The surface this antibody covers is a short helical turn, the strands beside it and some neighboring loops, with several acidic side chains scattered across them. It belongs to a DUF1797 family protein from Limosilactobacillus reuteri, and the sequence shown may be just one domain. All the structures and binding effects described here come from computation, and none has been measured in a laboratory.

The target sequence is: MTEAELVVIIIRLIAMQNDDSRDRQKLTFEKFGIPLCYVTYIHSMEEFIFVRYRPYERFRFDDIDLVAIEVF

The starting antibody Fv is: VH: EVKLVESGGGLVQPGGSLRLSCATSGFSFGDRSMAWVRQPPGKALEWLAFIKNEAAGGTTDYSASVKGRFTISRDNSQSILYLQMNTLRAEDSATYYCARLGKKSNFIPYWGQGTLVTVSA VL: QVLMTQTPLSLPVSLGDQASISCRSSQSLLSDKGTNYLEWYLQKPGQSPKLLIYKASNRASGVPDRFSGSGSGTDFTLKISRVEAEDLGVYYCFQTLTTPYTFGGGTKLEIK

Numbering runs sequentially along each chain. Antibody residues are marked heavy or light, and their contact partners always belong to the target. Each candidate is made from, and compared with, the current lead, which is at first the starting design.

What happens if heavy Pro109, in CDR-H3, is changed to Ala? The mutation is predicted to be neutral, and the lead stays. Proline rests against target Ser44 and Met45, while alanine reaches only Met45. Light Ser61 also trades a backbone hydrogen bond to Ser44 for packing against Arg24. The proline ring appears dispensable here.

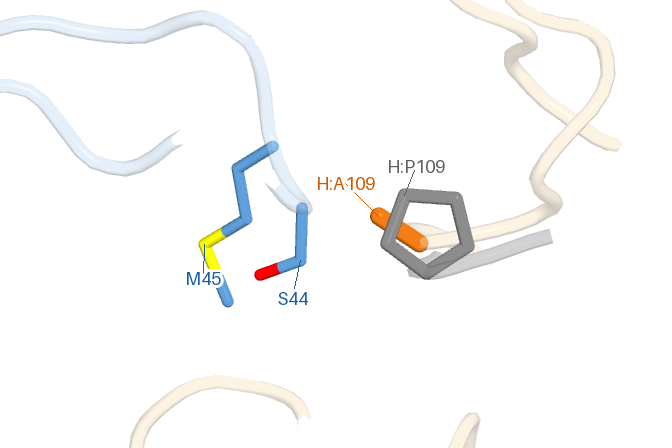
Heavy Pro109 to Ala, with the old side chain in gray, the new one in orange and target Ser44 and Met45 in blue. Each close-up shows one of several predicted models, with close polar atoms joined by dashes; the discussion ignores those that don't recur across predictions.

How does CDR-H3 respond to heavy Gly102 to Leu together with heavy Tyr110 to Asp? The pair is expected to hurt and is dropped. The glycine only grazes target Glu46, whereas the tyrosine lies against Met45 and Glu47 and hydrogen bonds to the latter. The candidate has no reliable pose to inspect. Aspartate might repel Glu47, but either mutation could be responsible.

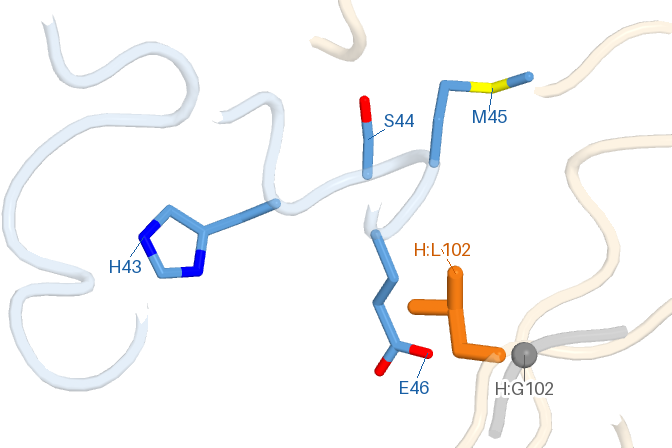
Heavy Gly102 to Leu near target His43, Ser44, Met45 and Glu46.

What about heavy Ser105 to Arg in CDR-H3, with light Tyr54 to Pro in the framework? This candidate underperforms in silico and is set aside. In the lead, the serine hydrogen bonds to target Glu46, and the tyrosine packs against Asp23 and Ser44 while hydrogen bonding to Asp23. Proline has neither the reach nor the hydroxyl for that job, though with the new pose uncertain, the cause remains open.

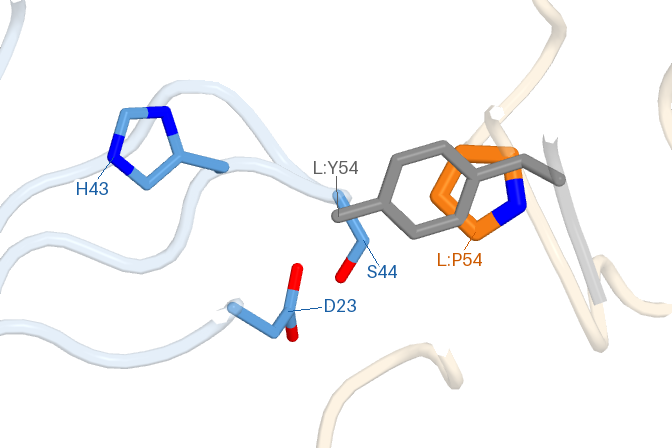
Light Tyr54 to Pro beside target Asp23, His43 and Ser44.

Does light Ala60 to Val, in CDR-L2, change anything? Computed binding goes up, and this becomes the current lead. Alanine just brushes target Asp23 and Ser44, while valine packs against Ser44, probably filling a little spare room. Light Ser61 shifts as it did with the heavy Pro109 mutation, so that shift alone is unlikely to explain the gain.

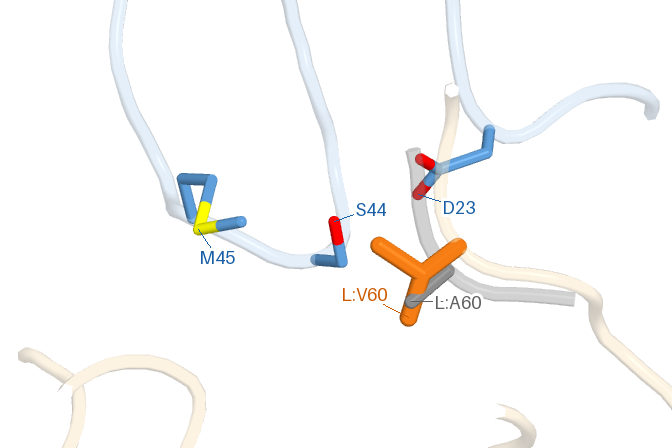
Light Ala60 to Val near target Asp23, Ser44 and Met45.

How does heavy Arg32 to Lys, in CDR-H1, compare? The two are about level by the score, so arginine stays. It hydrogen bonds to the backbone of target Met45 and Glu46 and forms salt bridges with Glu46 and Asp62. Lysine keeps only the Glu46 bridge, and heavy Lys103 and Ser105 lose hydrogen bonds to Asp62 and Glu46, respectively. Retaining the positive charge may be enough in this setting.

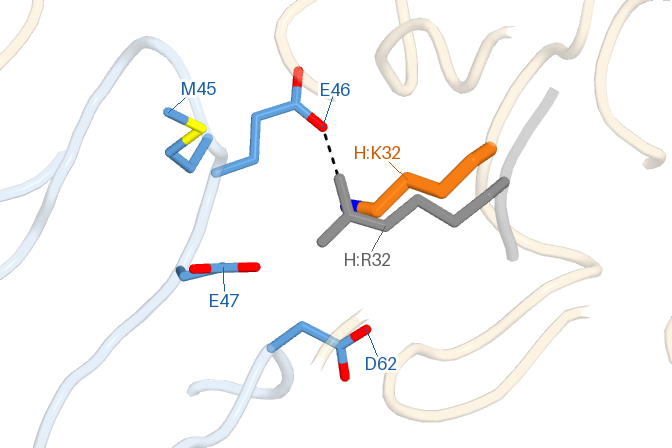
Heavy Arg32 to Lys among target Met45, Glu46, Glu47 and Asp62.

What follows from heavy Gly102 to His combined with light Ser61 to Asp, in CDR-L2? The combination is predicted to be beneficial, and both mutations are carried forward. Where glycine offered almost nothing, histidine packs against target Ser44 and Glu46 and hydrogen bonds to Glu46 and the His43 backbone. A polar ring suits a spot that offers both kinds of contact.

The aspartate keeps serine's backbone bond to Asp23 and its packing against Arg24, loses the Arg24 hydrogen bond and adds contact with Ile42. Heavy Lys103 now leans on Glu46, although its Asp62 bond and the heavy Ser105 bond to Glu46 disappear. The credit cannot be divided between the two mutations.

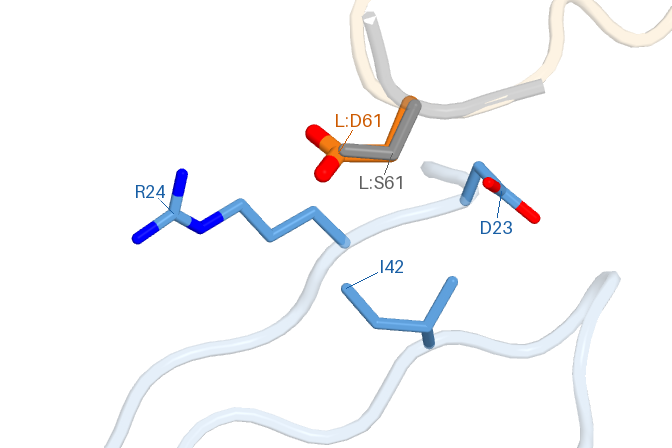
Light Ser61 to Asp beside target Asp23, Arg24 and Ile42.

What does heavy Ser28 to Glu do in CDR-H1? Computed binding hardly moves, and the lead is unchanged. Both residues make a backbone hydrogen bond to target Asp62, which probably explains why the side chain matters so little.

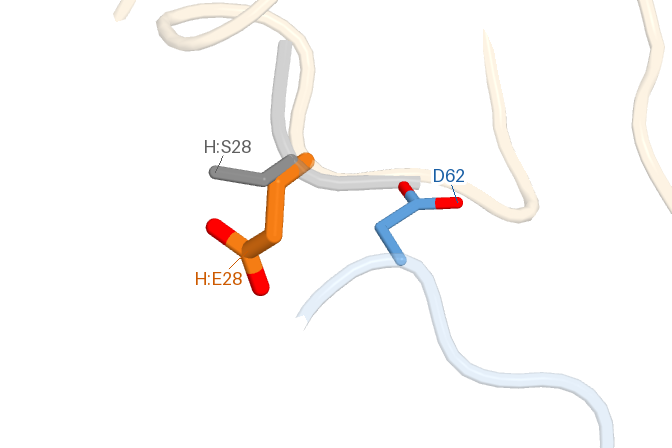
Heavy Ser28 to Glu next to target Asp62.

How does heavy Phe27 to Lys, in CDR-H1, fare alongside heavy His102 to Asn? The candidate is far inferior by the score and is discarded. Phenylalanine scarcely meets target Asp62, whereas lysine packs against it, makes a backbone bond to it and adds a salt bridge to Asp63. Asparagine, however, keeps only histidine's hydrogen bond to Glu46.

Heavy Arg32 and Arg100 also lose their bonds to the target backbone around Met45, although heavy Tyr110 gains one. New contacts at the edge seem not to repay a disturbed center. Phenylalanine may also be needed to support its own loop.

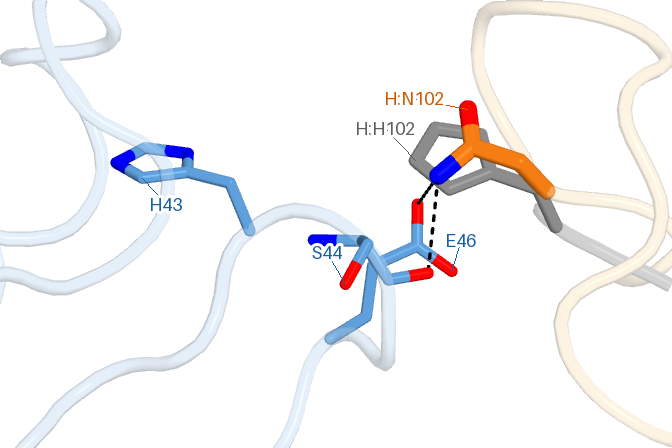
Heavy His102 to Asn near target His43, Ser44 and Glu46.

What comes of heavy Arg32 to Trp with heavy Phe107 to Leu, in CDR-H3? Computed binding goes down, and neither is kept. Tryptophan packs against target Glu46 and Asp62 and hydrogen bonds to Asp62, but gives up arginine's salt bridge and its bonds to the target backbone. Leucine only skims Ser44, where phenylalanine packed. Lost charge, lost packing or both could be the cause.

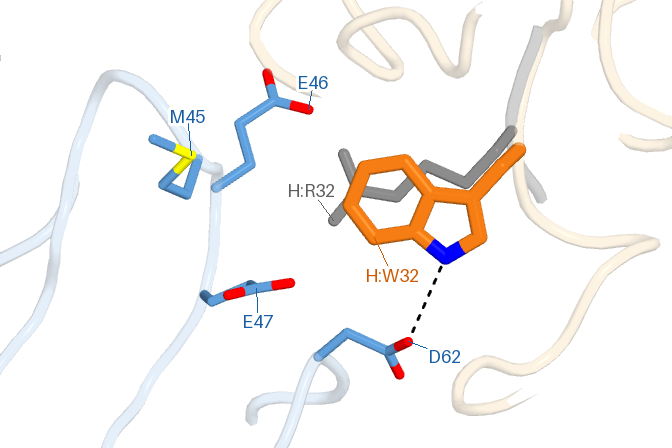
Heavy Arg32 to Trp among target Met45, Glu46, Glu47 and Asp62.

And light Tyr54 to Trp together with light Val60 to Asn? These are predicted to be strongly deleterious, so the lead stands. Both original residues pack against target Ser44, and the tyrosine also holds Asp23. No dependable pose emerges for the candidate. A bulkier ring without a hydroxyl, plus a polar replacement for valine, may fit this shared spot poorly.

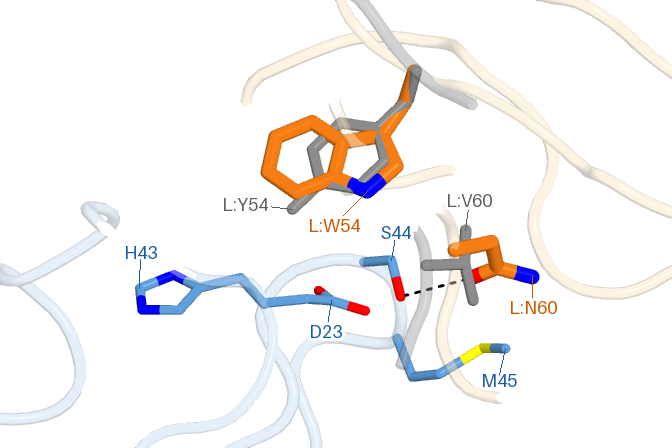
Light Tyr54 to Trp and light Val60 to Asn around target Asp23, His43, Ser44 and Met45.

What if heavy Arg32 to Lys is paired with heavy His102 to Asn? The pairing is expected to hurt and is not adopted. Lysine now makes only glancing contact with target Glu46 and Asp62, and asparagine again loses the Ser44 and Glu46 packing and the His43 bond. Since lysine alone was neutral in an earlier lead, suspicion falls on removing histidine, though that mutation has not been isolated.

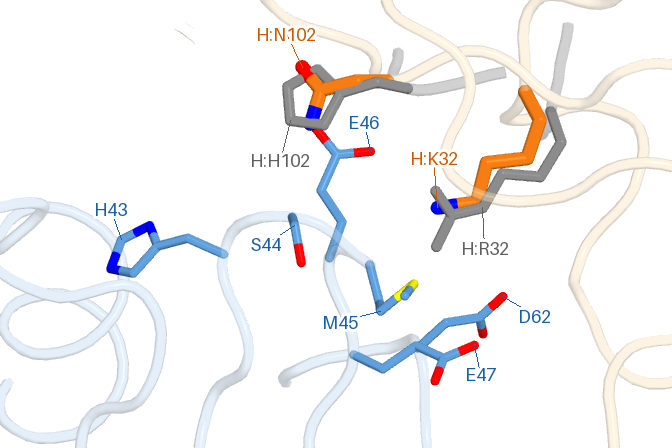
Heavy His102 to Asn and heavy Arg32 to Lys along target His43 to Glu47 and Asp62.

What is the effect of heavy Lys103 to Asn, in CDR-H3? It outperforms the current lead in silico and replaces it. Asparagine keeps the backbone hydrogen bond to target Glu46 and loses lysine's packing there, so the contacts do not explain the gain. Lysine made no salt bridge, a reminder that a nearby acid does not guarantee a use for positive charge.

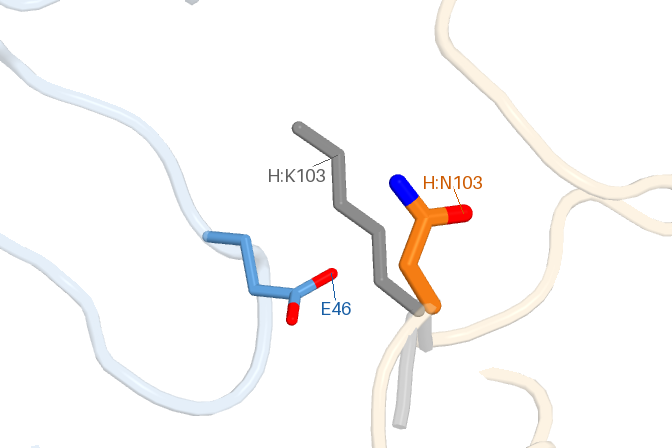
Heavy Lys103 to Asn next to target Glu46.

How do heavy Ser28 to Thr and heavy Tyr110 to Lys work together? They are predicted to be neutral and are left behind. Threonine preserves the backbone bond to target Asp62. Lysine makes no lasting contact in place of tyrosine's hold on Met45 and Glu47, while heavy Pro109 gains packing on Ser44 and light Asp61 on Asp23. The tyrosine seems less essential than its contacts suggest.

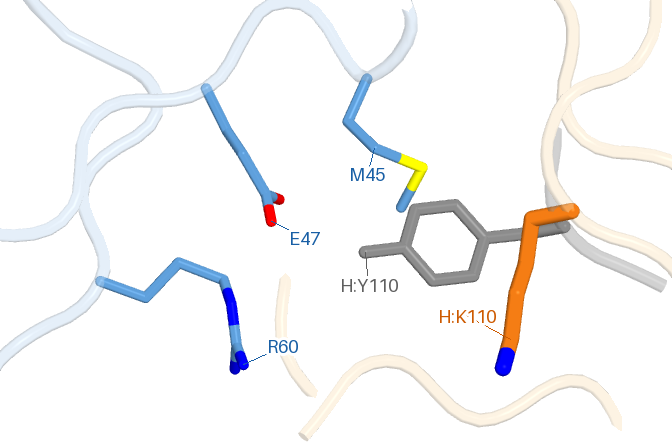
Heavy Tyr110 to Lys near target Met45, Glu47 and Arg60.

What about heavy Ser28 to Thr with light Tyr37 to Lys, in CDR-L1? Computed binding is about the same, and the lead holds. The backbone bond to target Asp62 persists, and neither residue at light position 37 steadily engages the target. Light Lys55 picks up a salt bridge to Asp20, with no clear net benefit.

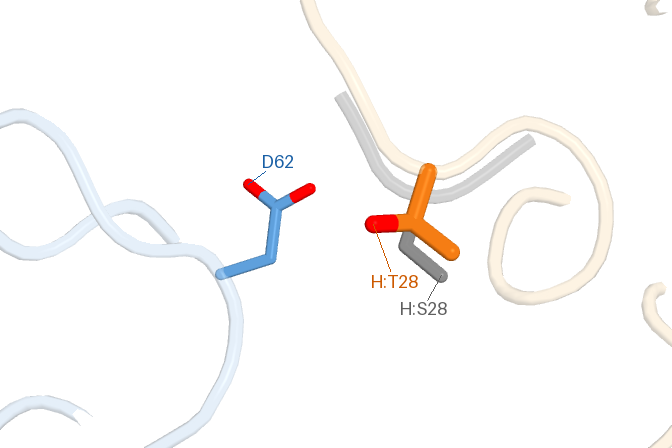
Heavy Ser28 to Thr next to target Asp62.

Do heavy Glu54 to Lys in CDR-H2 and light Thr99 to Leu in CDR-L3 matter? They are expected to make little difference and are not retained. Neither position has a stable target contact before or after, which likely explains why even a charge reversal goes unnoticed.

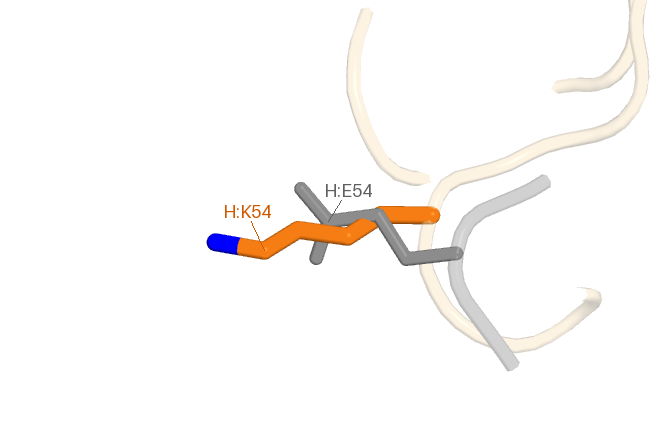
Heavy Glu54 to Lys, with no target residue close enough to draw.

Where does heavy Tyr110 to Leu take the design when joined by light Asn58 to Met, in CDR-L2? The candidate is superior by the score and becomes the current lead. Leucine gives up tyrosine's contacts with target Met45 and Glu47. Methionine, long and flexible, packs against Ser21 and Arg22, where asparagine had no steady partner.

Elsewhere, heavy Val2 meets Arg60, heavy Pro109 meets Ser44 and light Lys55 bridges to Asp20, while light Val60 leaves Ser44. Wider coverage of the target loop is a plausible reason for the gain, but neither mutation is tested alone.

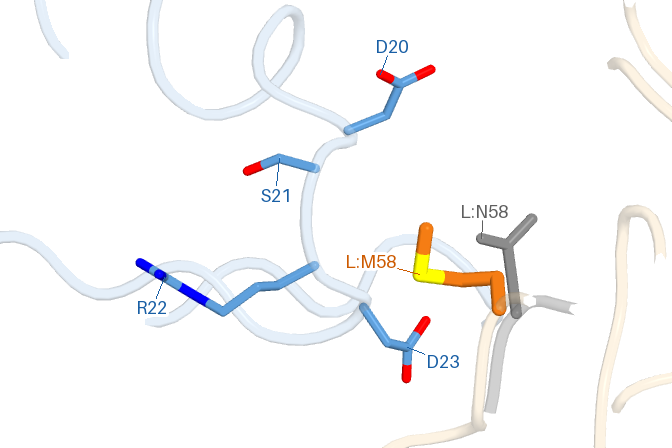
Light Asn58 to Met beside target Asp20, Ser21, Arg22 and Asp23.

What results from heavy Asn103 to Thr plus light Tyr54 to Asp? The candidate underperforms in silico and is dropped. Threonine keeps the backbone bond to target Glu46 and adds another hydrogen bond and packing. Aspartate loses all of tyrosine's contacts with Asp23 and Ser44 and may be repelled by Asp23. Light Val60 regains Ser44 as heavy Val2 loses Arg60. The missing tyrosine is the likelier cause, though unproven.

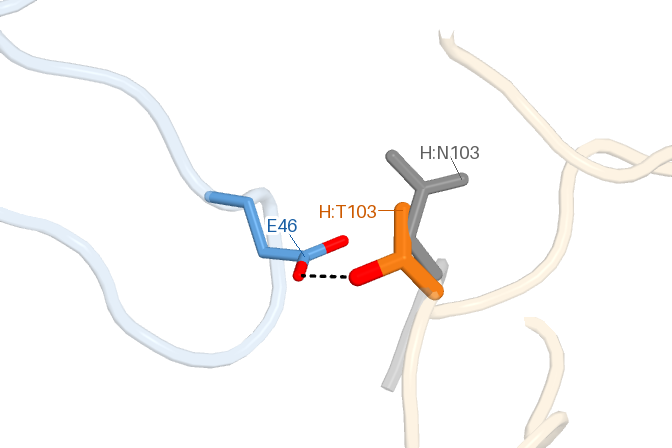
Heavy Asn103 to Thr next to target Glu46.

The best design overall carries heavy Gly102 to His, Lys103 to Asn and Tyr110 to Leu, with light Asn58 to Met, Ala60 to Val and Ser61 to Asp. Its predicted binding is far better than that of the start, and its modelled interface is moderately confident.

Its sequence is: VH: EVKLVESGGGLVQPGGSLRLSCATSGFSFGDRSMAWVRQPPGKALEWLAFIKNEAAGGTTDYSASVKGRFTISRDNSQSILYLQMNTLRAEDSATYYCARLHNKSNFIPLWGQGTLVTVSA VL: QVLMTQTPLSLPVSLGDQASISCRSSQSLLSDKGTNYLEWYLQKPGQSPKLLIYKASMRVDGVPDRFSGSGSGTDFTLKISRVEAEDLGVYYCFQTLTTPYTFGGGTKLEIK

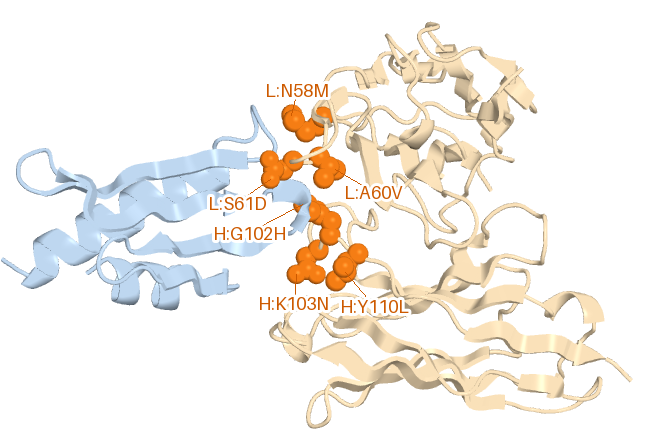
The final complex, with the target in pale blue, the antibody in pale orange and the side chains that differ from the start as orange spheres.

For this target, the predictions favor a close fit around His43 through Glu46. That means a polar ring such as histidine at heavy 102, a positive side chain at heavy 32 facing Glu46 and Asp62, and heavy Arg100 reaching the Met45 backbone. Ser44 is covered by heavy Phe107 and light Tyr54, and a small hydrophobic residue is favored nearby at light 60. Heavy 103 contributes through its backbone, with asparagine preferred to lysine.

Along target Asp20 through Arg24, the predictions favor light Tyr54, Lys55, Met58 and Asp61, though the evidence for these comes from paired mutations and modelled contacts. Heavy 28 and 109 tolerate the substitutions tried, and heavy 110 need not be aromatic. The changes to avoid, all seen only in pairs, are replacing light Tyr54, shrinking heavy His102, removing the charge at heavy 32 and placing an acid at heavy 110 near target Glu47.